# Mutating a nanobody against the ribonuclease P protein

The surface this nanobody covered on the ribonuclease P protein component from Actinomycetes was mostly helical. One stretch offered valine and leucine side chains bordered by arginine, while a neighbouring stretch offered alanines, aspartates and exposed backbone.

Target sequence: MHRLCDGRELKTTVRSGTRFGCRNFVVSTLVHSSEDAGPARFGFVVSKKVGNAVVRNLVKRRLREAAWLELKDGFAGADVVVRALPAAADADWNHLVKDLSKALQRTAGRAKAPRQGDAP

Starting nanobody: EVQLVESGGGLVQPGRSLTLSCAASGFTVSNYIMGWYRQAPGKQRELVAAIVGGGTDYADSVKGRFTISRDNAKNSIYLQMNSLRPEDTALYYCARGGFSSDGGYGGVWGQGTQVTVSS

Structure prediction before any mutation:
């Protein structure tokens, strides 16, 4: 998974991206220009309000796993920041996965690219 | 109805072991972050260990001594506590969610099981 971990890139994505919120998280998505289109990059923000370090690490791991499912399904061409909300610590896995899929659909605003070899 | 029931607490000598069990009903434990908390007299409730999917994590004070595990067939989680010390004395809670200390975020909690480590 390509990472979006530079603080400036995270802030740019949050400030300039298309935003979609649900109970468990807020997604900010900045679609690449057609000249720069490449693999999706994900950043995860889990504030101290979600819980202590143990909980935050596990929430981040869950969100990373959910993002990996989207990458395997062909999501590309965007920088995405997923900001966990406190409810994420008590989220059902299936609802978490569905929420992320819907958020990317709404914020990326496109059909998936053709899949010639980008799925694992 | 959603319910968590802890068991396995008791009085033990320092250096000994205990296994705590938590049986869940009304939901599937493998779909949630599950945890063990403890609260000693006069102290705040603290997370001891947590599990989700195949991942686990622990408070620093118990790393290497405690192990959290899950049995999906029994819809249960466990806490194996080895090398117990007097400072491990606390009421131990099984929990789904509810990791905020202020109680503003809910969660499902058991009633707790007492562990007392004393000579």
């Amino acid at each position: 998974m390509h990472r979006l971990c530079d603080g400036r890139e995270l802030k740019t994505t949050v400030r300039s991206g298309t935003r979609f919120g649900c109970r468990n998280f807020v997604v900010s998505t900045l679609v690449h220009s057609s000249e720069d289109a490449g693999p999706a990059r994900f950043g995860f923000v889990v504030s101290k309000k979600v819980g202590n370090a143990v909980v935050r690490n596990l929430v981040k791991r869950r969100l990373r796993e959910a993002a990996w499912l989207e990458l395997k399904d062909g999501f590309a061409g965007a920088d995405v920041v997923v900001r966990a909300l406190p409810a994420a610590a008590d989220a059902d896995w299936n609802h978490l996965v569905k929420d992320l899929s819907k958020a990317l659909q709404r914020t990326a605003g496109r059909a998936k690219a053709p899949r010639q070899g980008d799925a694992p | 109805e959603v319910q968590l029931v802890e068991s396995g607490g008791g009085l033990v000598q320092p250096g000994r072991s205990l296994t705590l069990s938590c049986a869940a009903s009304g939901f599937t434990v493998s779909n949630y972050i599950m945890g063990w908390y403890r609260q000693a007299p006069g102290k705040q409730r603290e997370l001891v260990a947590a599990i989700v999917g195949g991942g686990t994590d622990y408070a620093d004070s118990v790393k290497g001594r405690f192990t959290i595990s899950r049995d999906n067939a029994k819809n249960s989680i466990y806490l194996q506590m080895n090398s117990l010390r007097p400072e491990d004395t606390a009421l131990y809670y099984c929990a789904r969610g509810g990791f905020s200390s202020d109680g503003g975020y809910g969660g499902v909690w058991g009633q707790g099981t007492q562990v007392t480590v004393s000579s």

Residues are numbered sequentially along each chain, without an antibody numbering scheme. Nothing here was tested experimentally; the structures and outcomes are all computed predictions.

In the starting model, the binder's CDR1 spanned both stretches. Its I33 lay against target L58, V59, R62 and A89, its Y32 rested on target D90, A91 and D92, and the backbone of its N31 hydrogen-bonded to target R62 and W93. In CDR2, V52 met target L58 and R62, while D57 touched target V54 and hydrogen-bonded to target N57. Framework L47 covered target N52 and V54, and CDR3 reached target D90 through R96 and Y105.

Each mutant was made from, and compared with, the best design so far, called the reference.

## 1. I to F at position 33

Introducing I to F at position 33 was predicted to lower binding sharply. The isoleucine had sat among target L58, V59, R62 and A89, and with phenylalanine the nanobody could not be placed reliably. A rigid ring was probably too bulky for this spot between the two stretches. The starting design remained the reference.

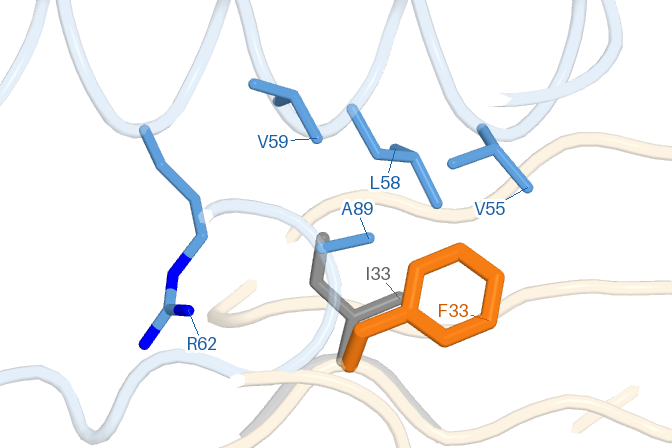
I to F at position 33, overlaid on the earlier pose, with the old side chain gray, the new one orange, and target V55, L58, V59, R62 and A89 blue. Here and below, any dashes link polar atoms that lie close in one sampled model; a bond that most other predictions lack is treated as absent in the text.

## 2. R to D at position 96

The mutant with R to D at position 96 was expected to be far less able to bind. The CDR3 arginine had formed a salt bridge with target D90, and no convincing complex emerged after the swap. Putting an acid opposite an acid presumably turned attraction into repulsion.

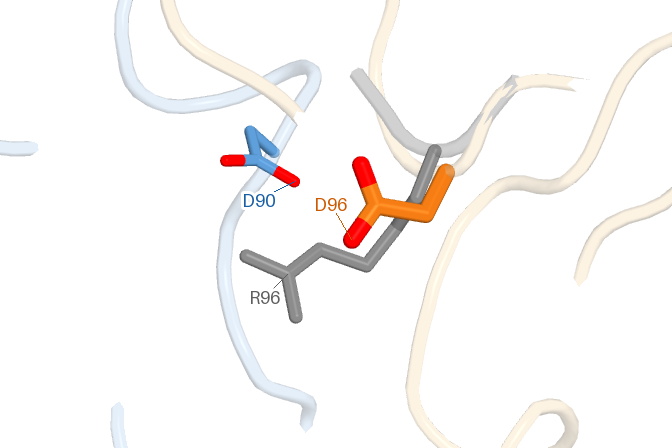
R to D at position 96, overlaid on the earlier pose beside target D90.

## 3. N to Y at position 31

What N to Y at position 31 produced was much weaker predicted binding, with no dependable binding geometry. The asparagine had bonded to target R62 and W93 through its backbone, which tyrosine could in principle also do. The contacts therefore did not explain the loss, although a different side chain may have disturbed how CDR1 presented that backbone.

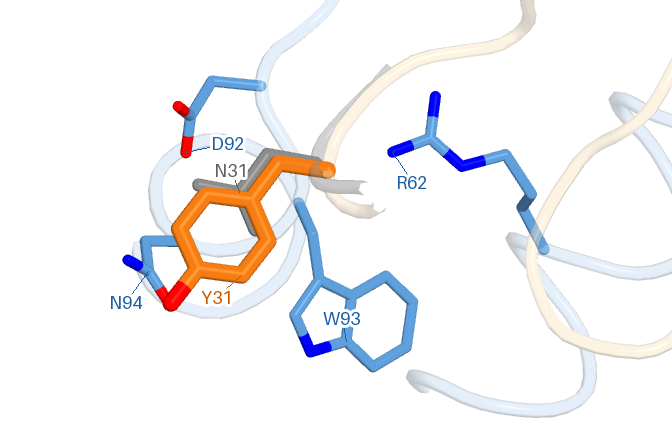
N to Y at position 31, with target R62, D92, W93 and N94.

## 4. F to I at position 99

Introducing F to I at position 99 was predicted to leave binding about the same. This CDR3 phenylalanine had only grazed target V50, G51 and V55, and isoleucine still brushed V55. In this pose the ring apparently had little packing to lose. With no gain, the mutation was not kept.

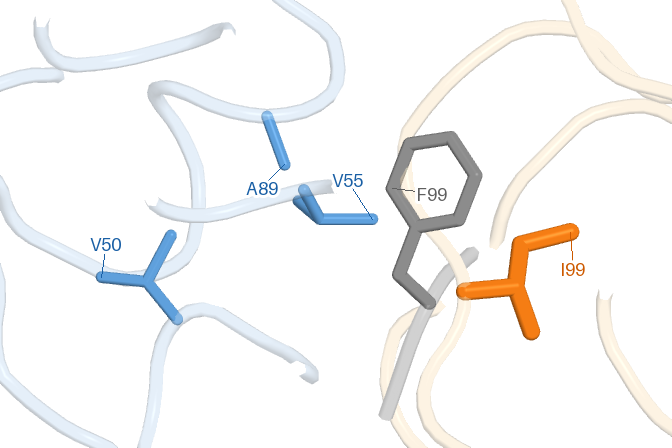
F to I at position 99, with target V50, V55 and A89.

## 5. S to R at position 30

With S to R at position 30, the nanobody was modelled as far less able to bind. The serine had made no lasting contact with the target, yet the mutant found no well-defined pose, so lost contacts offered no explanation. A long, charged side chain might have unsettled the adjoining CDR1 residues.

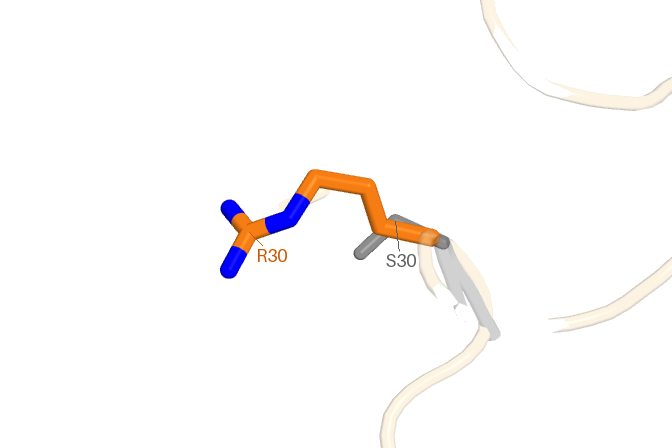
S to R at position 30, with no target residue near enough to draw.

## 6. I to Y at position 33

The computed result of I to Y at position 33 was much weaker binding. No reliable arrangement replaced the isoleucine's fit against target L58, V59, R62 and A89. Tyrosine fared like phenylalanine, suggesting that the aromatic ring was the problem and that a hydroxyl could not compensate.

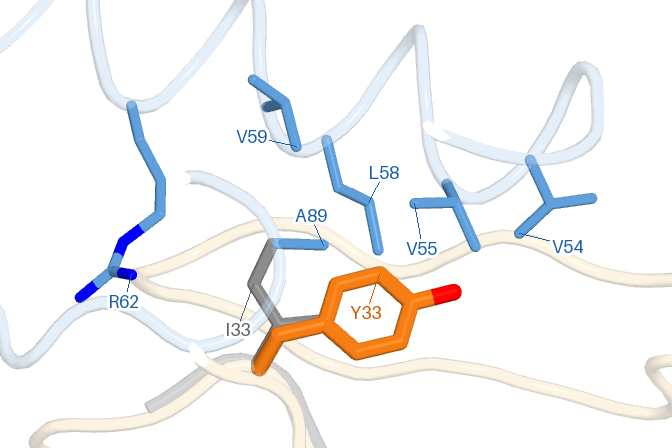
I to Y at position 33, overlaid on the earlier pose with target V54, V55, L58, V59, R62 and A89.

## 7. G to K at position 97

Introducing G to K at position 97 was predicted to lower binding greatly. The glycine had lightly touched target A89 and D90. Although lysine might seem a natural partner for that aspartate, the mutant had no trustworthy placement. CDR3 may have needed glycine's small size or backbone freedom here.

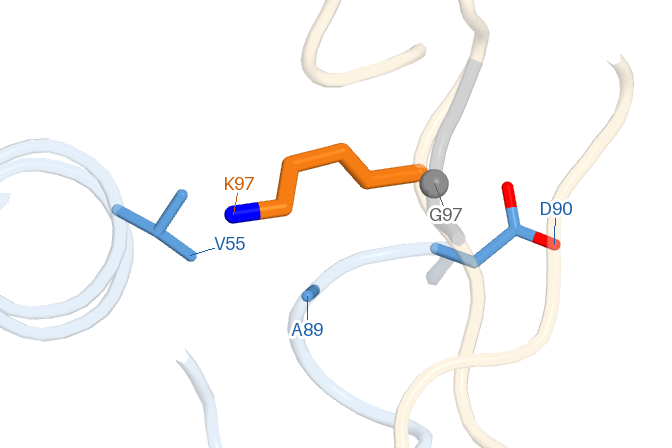
G to K at position 97, overlaid on the earlier pose with target V55, A89 and D90.

## 8. I to Q at position 33

The mutant carrying I to Q at position 33 was expected to bind far less well, and its position on the target was uncertain. Glutamine is flexible and has no ring, so bulk alone was an unlikely cause. More plausibly, its polar amide was poorly suited to the hydrophobic surface that isoleucine had covered around target L58 and V59. The reference was still the starting design.

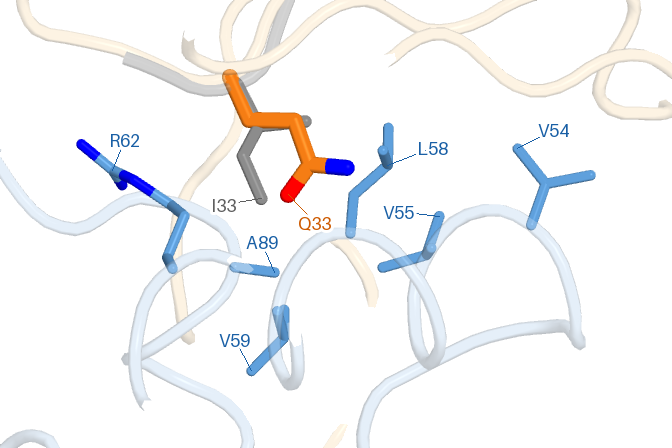
I to Q at position 33, overlaid on the earlier pose with target V54, V55, L58, V59, R62 and A89.

## 9. Y to N at position 105

What Y to N at position 105 produced was tighter predicted binding, and this mutant became the reference. The tyrosine had leaned on target A87 and D90 and hydrogen-bonded to D90, whereas the asparagine made no persistent target contact. Elsewhere, binder Y32 gained a hydrogen bond to target D92.

Giving up contacts is not an obvious route to improvement. One reading is that removing the large CDR3 ring let the rest of the nanobody settle more favorably, in which case the tyrosine's interactions had cost more than they returned.

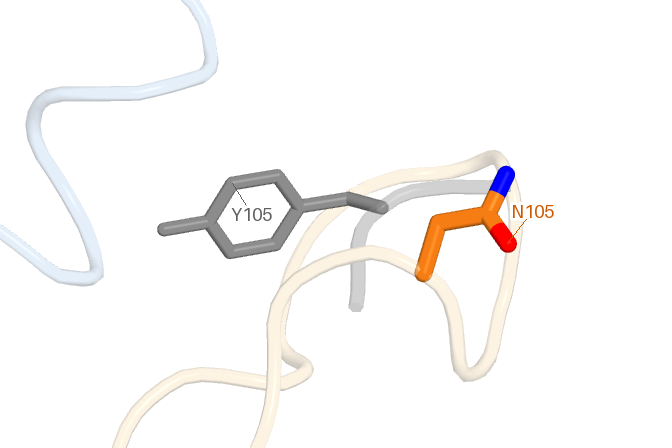
Y to N at position 105, with the old binder overlaid on the new pose and no target residue near enough to draw.

## 10. I to M at position 33

Introducing I to M at position 33 was predicted to raise binding. In the reference, isoleucine had contacted target L58, V59 and R62, while methionine rested on L58 alone. Other contacts shifted too: binder D57 now met target L58, and the backbone of binder F99 hydrogen-bonded to target D90. In exchange, F99 stopped packing against target A89, and binder Y32 lost its bond to target D92.

Methionine is hydrophobic, unlike glutamine, and slender and flexible, unlike the aromatic rings. It probably kept the site nonpolar while letting neighbouring loops adjust. The new reference carried both M33 and N105.

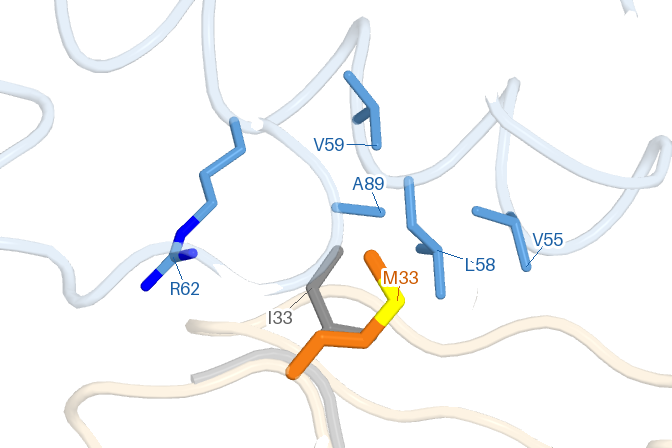
I to M at position 33, with target V55, L58, V59, R62 and A89.

## 11. F to L at position 99

The mutant with F to L at position 99 was modelled as much less able to bind. By now the phenylalanine lay against target V55, with its backbone bonded to target D90. Leucine kept neither interaction and only skimmed target V50, G51 and N52. Isoleucine had been tolerated here earlier, but in a design where the ring was scarcely engaged, so the position seemed to have become more demanding as the interface changed.

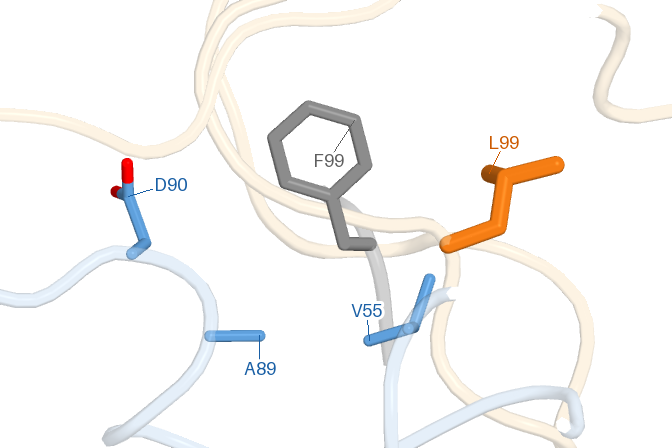
F to L at position 99, with target V55, A89 and D90.

## 12. G to W at position 54

What G to W at position 54 gave was weaker predicted binding, though the drop was less severe than the preceding one. Both the CDR2 glycine and the tryptophan made only glancing contact with target R61. The large ring thus gained no real packing, and it may have strained a turn better suited to glycine.

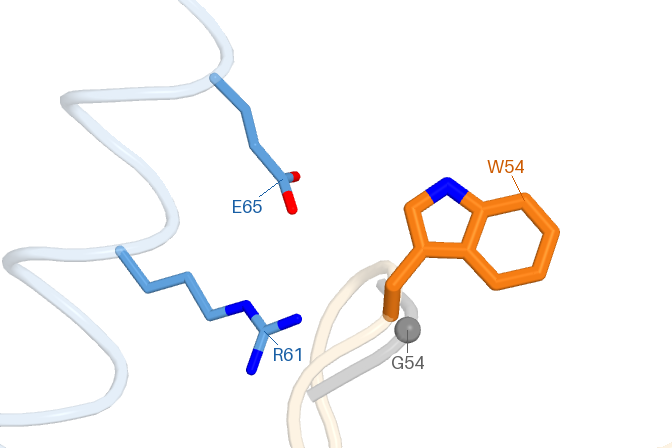
G to W at position 54, with target R61 and E65.

## 13. N to I at position 31

Introducing N to I at position 31 was predicted to cut binding severely. The reference still had its backbone hydrogen bonds to target R62 and W93, but the mutant yielded no credible complex. Since both an aromatic and a branched aliphatic replacement had fared badly, the small, polar asparagine may have been supporting the local loop shape.

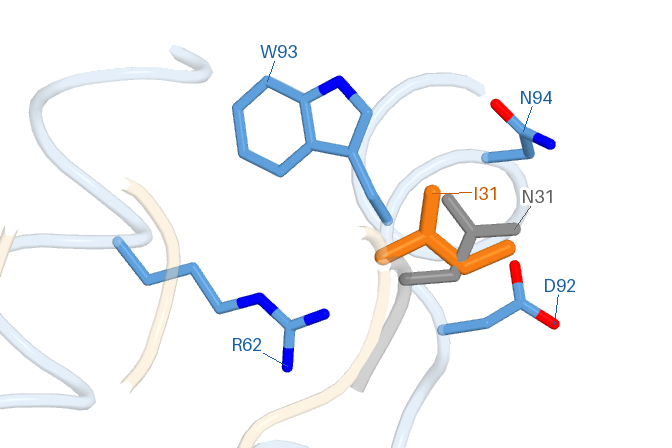
N to I at position 31, with target R62, D92, W93 and N94.

## 14. G to Y at position 97

With G to Y at position 97, the nanobody was expected to be far less able to bind. Glycine had just reached target D90, and tyrosine left the binding mode unresolved. That side chains as different as lysine and tyrosine gave the same result pointed to limited room or a need for glycine's backbone angles.

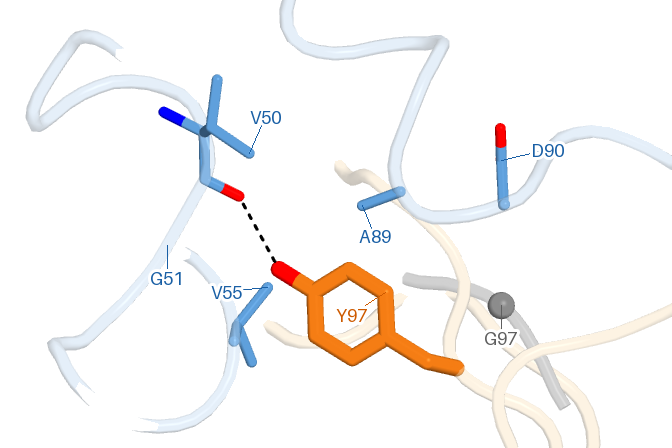
G to Y at position 97, with target V50, G51, V55, A89 and D90.

## 15. G to L at position 98

The computed effect of G to L at position 98 was much weaker binding. This glycine's backbone had hydrogen-bonded to target D90, and the leucine mutant could not be positioned with any certainty. An added side chain probably hindered the loop's close approach to the aspartate.

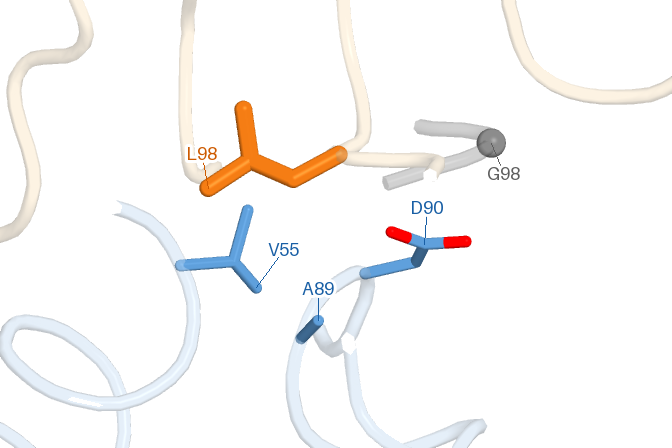
G to L at position 98, overlaid on the earlier pose with target V55, A89 and D90.

## 16. V to I at position 52

Introducing V to I at position 52 was predicted to lower binding steeply. Isoleucine sat against target L58 and R62 just as valine had, so the contacts did not account for the loss. The fit may already have been too snug for an extra methylene group.

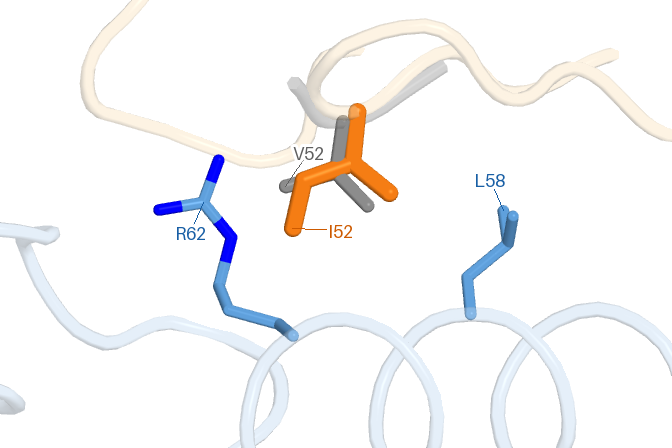
V to I at position 52, with target L58 and R62.

## 17. F to W at position 99

The mutant with F to W at position 99 was expected to bind about as well as the reference. Tryptophan kept the contact with target V55, spread onto target A89 and D90, and hydrogen-bonded to the backbone of A89. However, the backbone bond to target D90 disappeared, and binder S100 came away from target P86. The gains and losses apparently cancelled, and phenylalanine was retained.

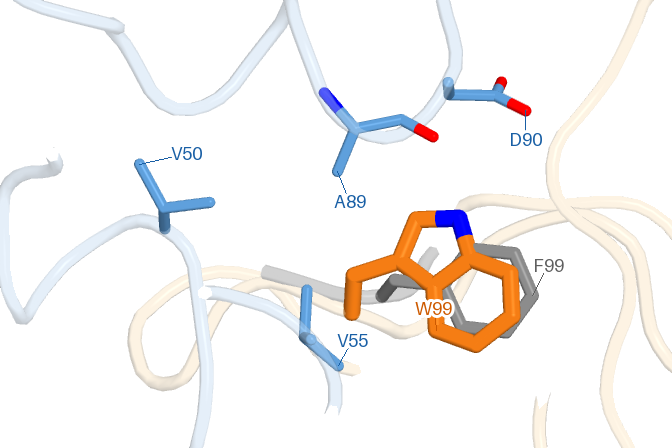
F to W at position 99, with target V50, V55, A89 and D90.

## The final design and what the target wants

The best design was mutant 10, which combined Y to N at position 105 with I to M at position 33. It was predicted to bind far better than the starting nanobody, and its interface was modelled with confidence.

Final nanobody: EVQLVESGGGLVQPGRSLTLSCAASGFTVSNYMMGWYRQAPGKQRELVAAIVGGGTDYADSVKGRFTISRDNAKNSIYLQMNSLRPEDTALYYCARGGFSSDGGNGGVWGQGTQVTVSS

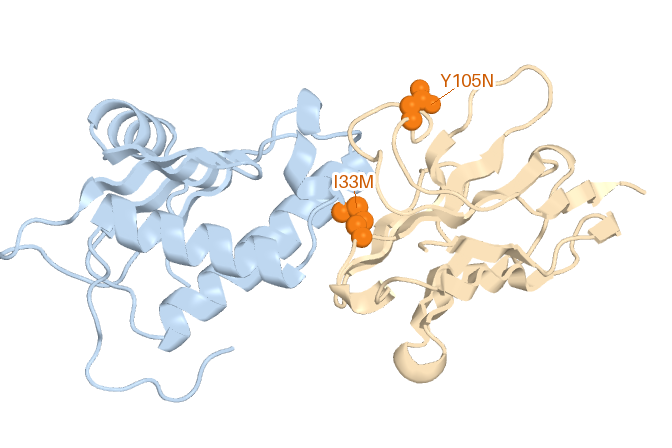
The whole final complex, with the target pale blue, the binder pale orange, and the changed side chains M33 and N105 as orange spheres.

The predictions favored closely fitted hydrophobic side chains along the target helix carrying V54, V55, L58 and R62. On the binder, that meant flexible, nonpolar methionine at 33, compact valine at 52 and, once that position was engaged, an aromatic ring at 99. Binder L47 and D57 also lined this helix, and Y32 covered target A91 and D92, but none of these binder positions was varied.

The polar side of the interface relied largely on the binder's backbone, with N31 bonding to target R62 and W93, and G98 and F99 to target D90. Here the predictions favored keeping asparagine at 31 and glycine at 97 and 98, and preferred asparagine to tyrosine at 105. They also favored arginine over aspartate at 96, even though its starting salt bridge was not among the final contacts.

The changes they disfavored were aromatic rings or a polar amide at binder position 33, added bulk at 52 or in place of the glycines at 54, 97 and 98, arginine at 30, and leucine at 99.